Designing a minibinder for a bacterial hemerythrin-like protein

The site on this hemerythrin-like domain-containing protein posed a problem of mixed chemistry: a binder had to cover a mostly helical patch of nonpolar side chains while accommodating the glutamines, threonines and charges around it. All structures and outcomes here were computational predictions, untested by experiment.

Target sequence: MDTISRFLRADHHACDAAFGATEAAAAAGRWEIAAARFTGFRDDLERHLGREERILFPRFEARTGQCTGPTQVMRAEHEQMRTLVSLLERMVQARRREAFLNHADTLFTLIQQHNLKEEQVLHPTADQVLEDERITLLASMQQFPEHGSAAVAAGGQ

Starting binder, 64 residues: SKLKEFFKIMNFFFKKIDSDDEDLKKFIKYVKKEIKKTDDEKIKEILKKILRFFFNIKKKKKKK

Structure prediction before any mutation:
Amino acid sequence: MDTISRFLRADHHACDAAFGATEAAAAAGRWEIAAARFTGFRDDLERHLGREERILFPRFEARTGQCTGPTQVMRAEHEQMRTLVSLLERMVQARRREAFLNHADTLFTLIQQHNLKEEQVLHPTADQVLEDERITLLASMQQFPEHGSAAVAAGGQ
Amino acid sequence: SKLKEFFKIMNFFFKKIDSDDEDLKKFIKYVKKEIKKTDDEKIKEILKKILRFFFNIKKKKKKK
């Protein structure tokens, strides 16, 4: 039986692996590979954040009435991640190895602290308070479009 | 509802994780008290994970 926690932990693992591959390529000076790996990481991360922001968090907030609690903090940390991702993207394109690796360490630390809070507390709470919506939420998150699709890219009003 | 105190603890956990030693000490006592009061085993397990998280943070601050 899959759970909200297990599903999103798999997302976390996939994003971690993609980021590690990017860091390894940049450290080796393999910039064409690093740029391709970074794009994959960015797209995986954005899909994951979208799953939480557009599917999980709204249902959690509605069910619990907690709109200014844990999910507000997680959304704020998501924006911090996006800021660092934008910075890293410019550094990959400019082939700035030391600047990239220094800011990559900052992003990795932010992601790991963020993911730990979700995996230990928020997602298990969602498993409990959203149990009756589990199948619907998993299906919705599974079908959530990959970042960069025409639907997501055209996501103007 | 029965989860009112649990959500107060969650809000503190997410918003105040870098609080000073006195606030953390009071929070740890509050979480321990709620663990004893809670009948739901799955909620109790989550509260224990929150408690473990704060013990790990306190341990790191003393070593660094």

The binder's first helix lay against target P70, V73, M74, V121 and L122, and its third against target L116, Q120, P124 and Q128. Each design was made from the running best, initially the starting binder, and compared with it. Substituted residues always belong to the binder, and their contact partners to the target.

1. F6->M/N11->D/K49->F changed residues that touched T125, hydrogen-bonded to Q66 and rested against Q120, respectively. Predicted affinity fell, and the design was dropped. F49 reached L116, Q120 and V121, but M6 only grazed T125 and D11 lost the hydrogen bond, losses that may have outweighed the added nonpolar contact.

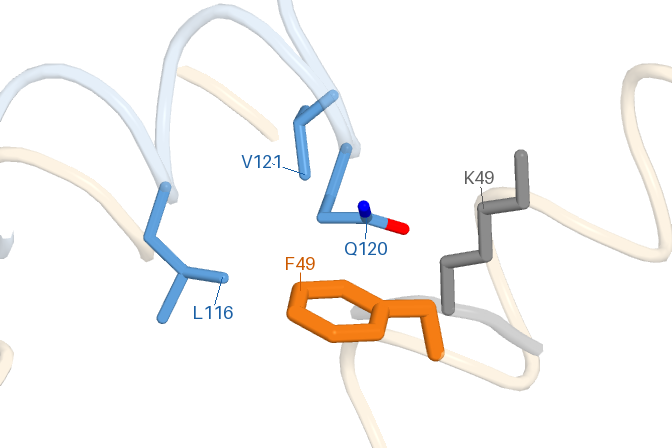
K49->F beside target L116, Q120 and V121, with the old side chain gray, the new one orange and target residues blue. Here and below, any dashes link polar atoms that lie close in one sampled model; a bond that most other predictions lack is treated as absent in the text.

2. In K15->R/K49->Y/I50->R, the original K15 hydrogen-bonded to the T68 backbone and touched G69, K49 met Q120, and I50 met V121. The predicted effect was strongly negative, and the design was discarded. No reliable binding arrangement emerged. A charge beside nonpolar V121 was a possible cause, though not an isolated one.

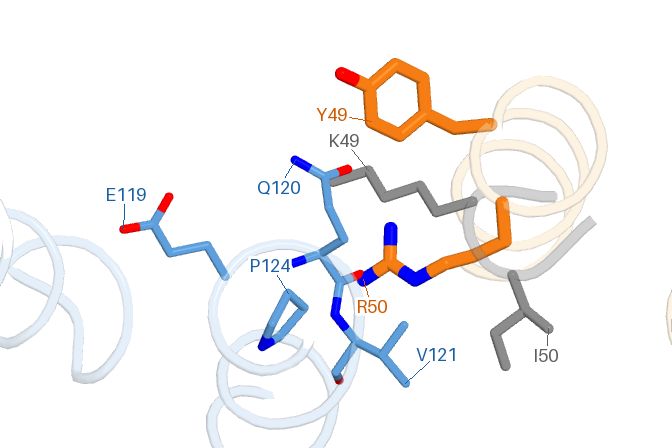
I50->R and K49->Y overlaid on the earlier design's pose, near target E119, Q120, V121 and P124.

3. K42->M removed the charge from a side chain lying against Q128. Predicted affinity fell sharply, so lysine stayed. Methionine still touched Q128, and the contacts did not explain the drop.

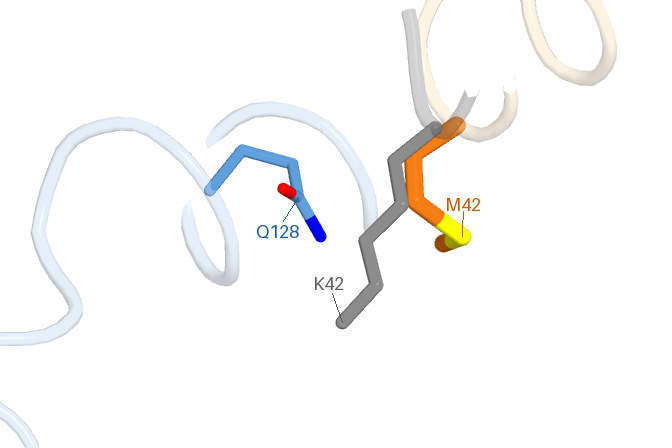
K42->M beside target Q128.

4. L3->E/N11->S/K15->F replaced a leucine that brushed V129 and the hydrogen-bonding partners of Q66 and the T68 backbone. The predicted effect was large and negative, and none was retained. The binder could not be placed with confidence, and lost polar anchoring along the target's loop was only one possible reason.

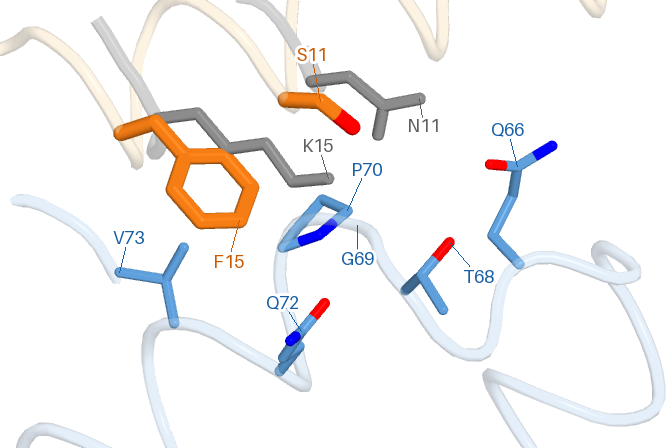
K15->F and N11->S near target Q66, T68, G69, P70, Q72 and V73.

5. F53->L exchanged a ring lying against L116 and K117 for a smaller, branched side chain. Predicted affinity rose, making this the running best. L53 touched L116 and Q120, while binder K15 left G69. Binder D18 gained a salt bridge to K117, although it also approached the like-charged E77. A small repositioning that allowed the salt bridge may have supplied the benefit.

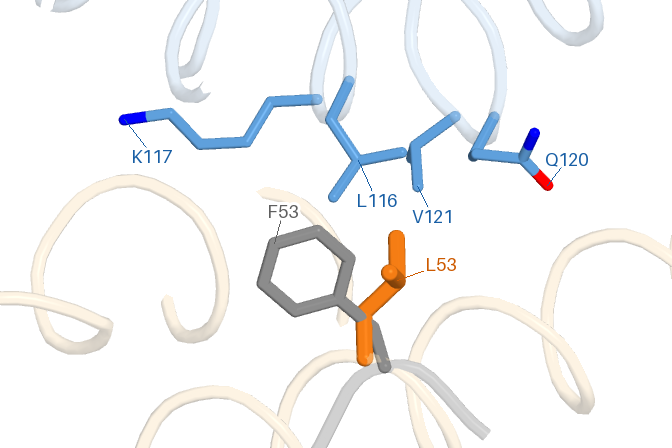
F53->L among target L116, K117, Q120 and V121.

6. F7->I replaced a ring that contacted T64 and Q66. The predicted effect was strongly negative, and the design was set aside. I7 reached only T64, although binder L3 gained contact with V129. In this setting the shorter side chain apparently could not span the same surface.

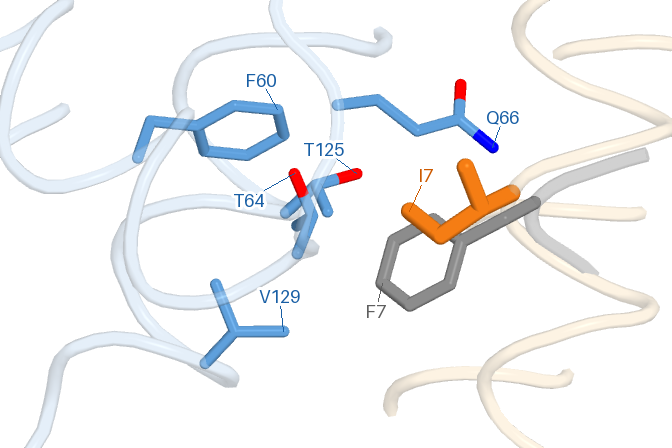
F7->I near target F60, T64, Q66, T125 and V129.

7. F7->I/N11->G/K49->R combined that substitution with changes to the residues hydrogen-bonded to Q66 (N11) and Q120 (K49). The predicted effect was positive, and all were carried into the new running best. I7 now touched F60, T64, Q66 and P70, and G11 skimmed G69, P70 and V73. R49 lay along V121 and P124 and hydrogen-bonded to T125 and Q128. Binder L3 and K4 gained contacts, while F6 left T125. Glycine may have let the first helix settle closer, and arginine offered both a nonpolar stem and a polar tip, but their contributions were not separated.

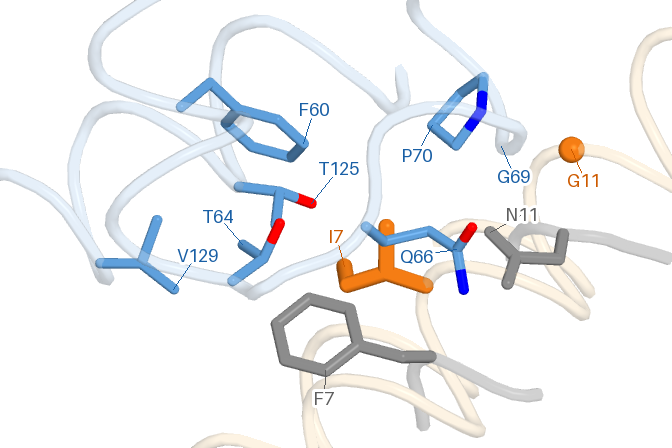
F7->I and N11->G near target F60, T64, Q66, G69, P70, T125 and V129.

8. I50->L altered a residue now only brushing V121. Predicted affinity was essentially unchanged, and the running best stood. L50 met V121 more fully, but binder M10 lost L122, perhaps an even trade.

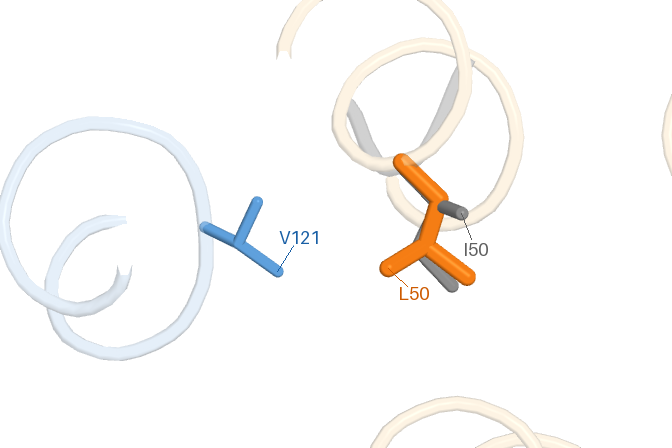
I50->L beside target V121.

9. E41->K/R49->L/L53->F changed a glutamate with no lasting contact, the arginine bonded to T125 and Q128, and a leucine touching L116, K117, Q120 and V121. The predicted effect was neutral, and the design was not adopted. K41 stayed off the target, L49 kept only P124, and F53 retained the leucine's partners. Unless the substitutions offset one another, neither R49's hydrogen bonds nor leucine at 53 was essential here.

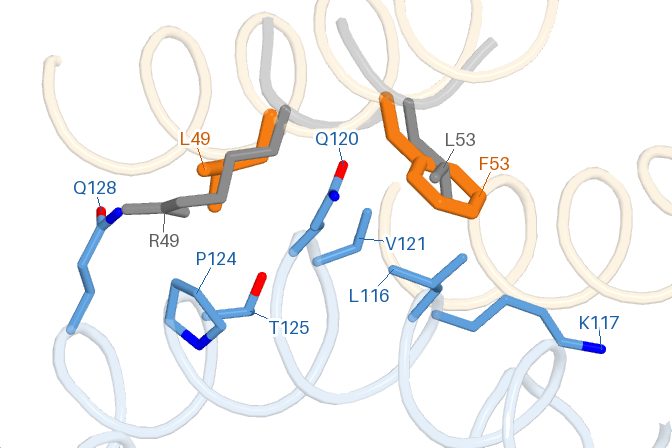
L53->F and R49->L near target L116, K117, Q120, V121, P124, T125 and Q128.

10. I17->K/D18->N/R49->N replaced a light contact with K117, the aspartate that paired with K117 and touched Q113, and the arginine reaching T125 and Q128. Predicted affinity fell steeply, and the design was dropped. Neither K17 nor N18 held a contact, and N49 shifted to Q120, bonding to its backbone. Removing a negative charge and adding a positive one near target K117 may have contributed.

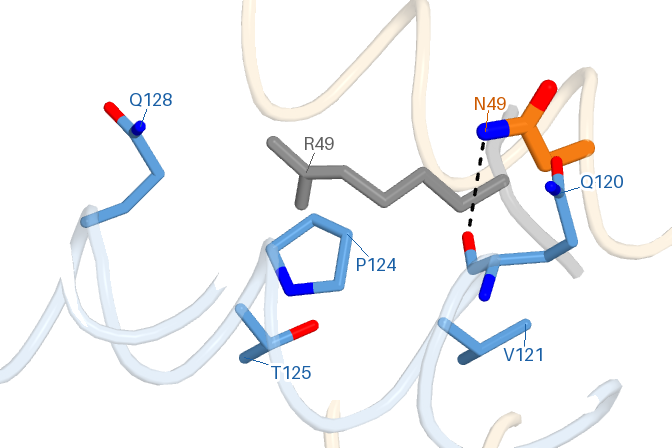
R49->N near target Q120, V121, P124, T125 and Q128.

11. K4->R/K8->S/D18->E changed the residues touching G65 and Q66, along with the salt-bridging aspartate. Predicted affinity held level, so the running best remained. R4 added a hydrogen bond to the G65 backbone, S8 kept Q66, and E18 merely grazed Q113. The salt bridge was evidently dispensable here, perhaps offset by the new bond or by relief from E77's repulsion.

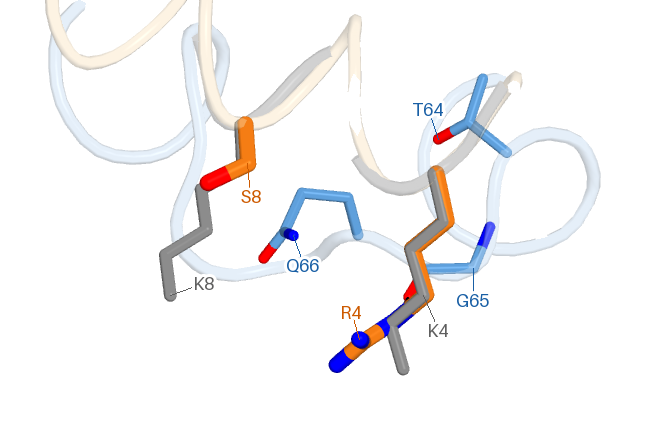
K4->R and K8->S near target T64, G65 and Q66.

12. M10->E put a charge where methionine contacted P70, V121, L122 and T125. The predicted effect was negative, and methionine stayed. E10 hydrogen-bonded to T125 but lost L122. That bond probably could not repay the cost of stripping water from a carboxylate in nonpolar surroundings.

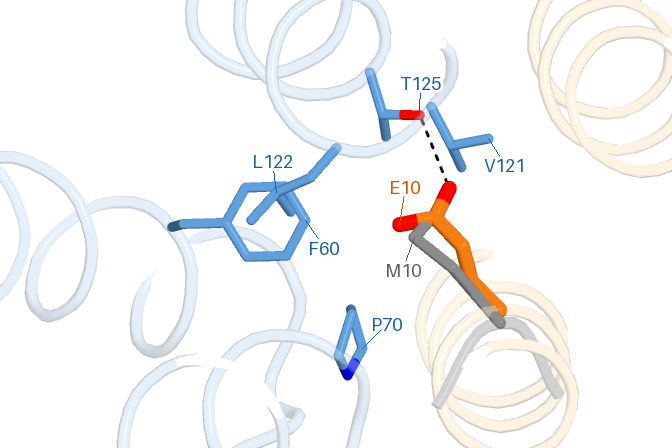
M10->E among target F60, P70, V121, L122 and T125.

13. M10->A/I17->T/R49->L changed the same methionine, the isoleucine brushing K117, and the arginine bonded to T125 and Q128. A large fall in predicted affinity ruled the design out. A10 scarcely reached P70 and V121, T17 still brushed K117, and L49 touched V121 and P124 without hydrogen bonds. Since L49 had been tolerated in design 9, the space vacated by methionine was the leading suspect.

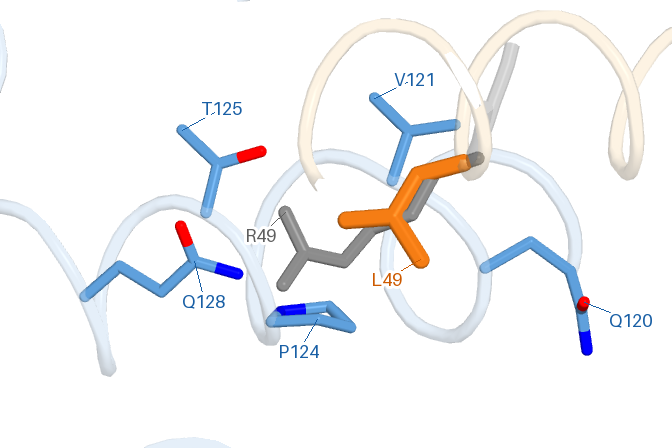
R49->L near target Q120, V121, P124, T125 and Q128.

14. K60->Q neutralized a binder lysine with no persistent contact. The predicted effect was negligible, and it was not kept. Q60 just reached L116, probably too peripheral a contact to matter.

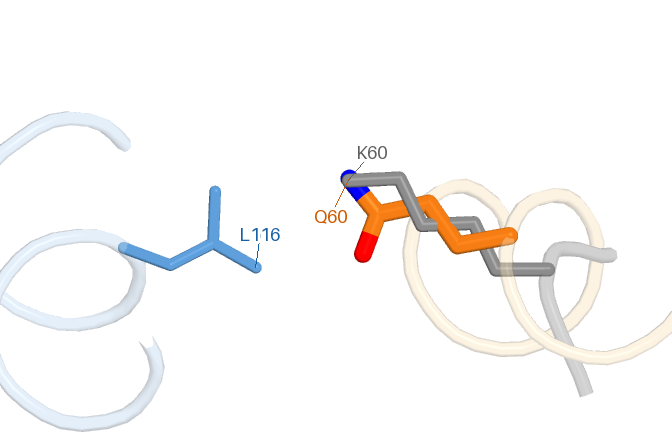
Binder K60->Q near target L116.

15. F14->W enlarged the ring surrounded by P70, V73, M74, K117, V121 and L122. Predicted affinity dropped markedly, and phenylalanine stayed. W14 kept these partners except L122, which binder M10 also lost, and contacts at the binder's N-terminus shifted. The larger ring likely propped the helix away from the target.

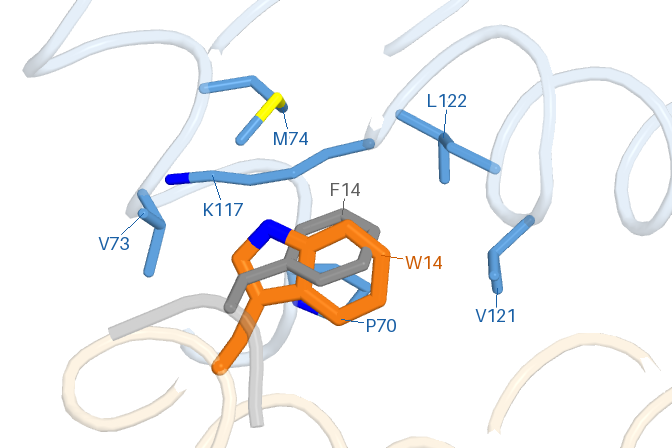
F14->W among target P70, V73, M74, K117, V121 and L122.

16. I9->L/I17->S/E45->K changed a residue away from the target and those lightly touching K117 and Q128. Predicted affinity hardly moved, and the running best was retained. The new side chains were equally marginal, suggesting tolerant positions. Elsewhere, binder F14 gained a backbone hydrogen bond to K117 and binder I57 lost L116.

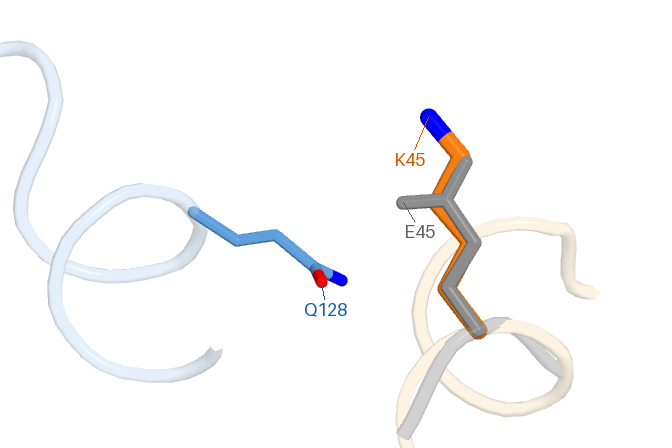
E45->K near target Q128.

17. F14->L/R49->K/N56->S replaced the enclosed ring, the arginine bonded to T125 and Q128, and an asparagine bonded to Q120. The predicted effect was negative, and the design was not adopted. L14 lost V73, V121 and L122, K49 lost the T125 bond, and S56 held no contact. An underfilled pocket was plausible, although the polar losses could also have contributed.

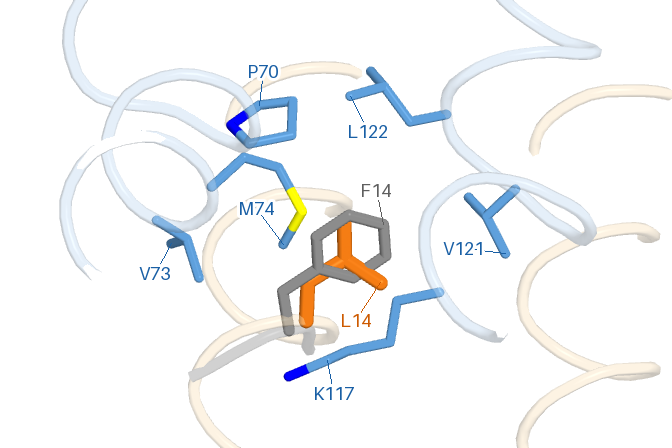
F14->L among target P70, V73, M74, K117, V121 and L122.

The overall best was design 7, carrying F7->I/N11->G/K49->R/F53->L. Its predicted affinity exceeded the starting binder's, and its interface was modelled with confidence.

Final binder: SKLKEFIKIMGFFFKKIDSDDEDLKKFIKYVKKEIKKTDDEKIKEILKRILRLFFNIKKKKKKK

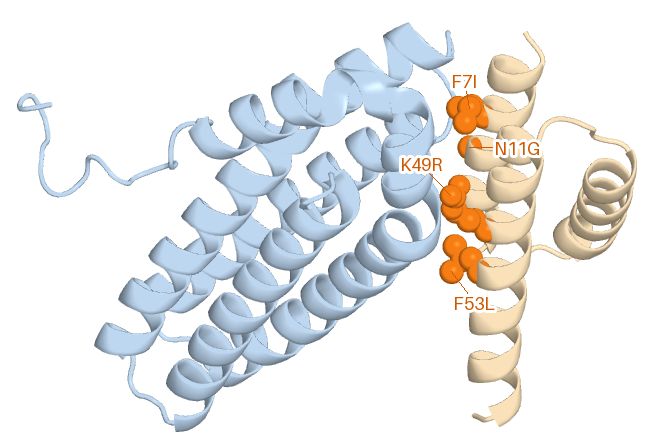
The final complex, with the target pale blue, the binder pale orange and side chains differing from the start as orange spheres.

The predictions favored a closely fitted nonpolar center, with binder F14 and M10 covering the target patch around P70, V121 and L122. Tryptophan at 14 and glutamate at 10 were each unfavorable alone, and smaller side chains at either position appeared only in designs with lower predicted affinity. Isoleucine at 7, against target F60 and T64, was favored only together with G11 and R49.

On the third helix, the predictions favored a nonpolar residue at 53 against target L116, with leucine preferred initially and phenylalanine tolerated later in combination. Position 50 accepted isoleucine or leucine. Arginine at 49 suited the boundary between nonpolar and polar surface, though its hydrogen bonds were not indispensable, and lysine was preferred to methionine at 42. Peripheral positions such as binder 9, 45 and 60 tolerated the changes tried. The main things to avoid were charge in the nonpolar center, a poorly sized side chain there, and the combined loss of negative charge and gain of positive charge beside target K117.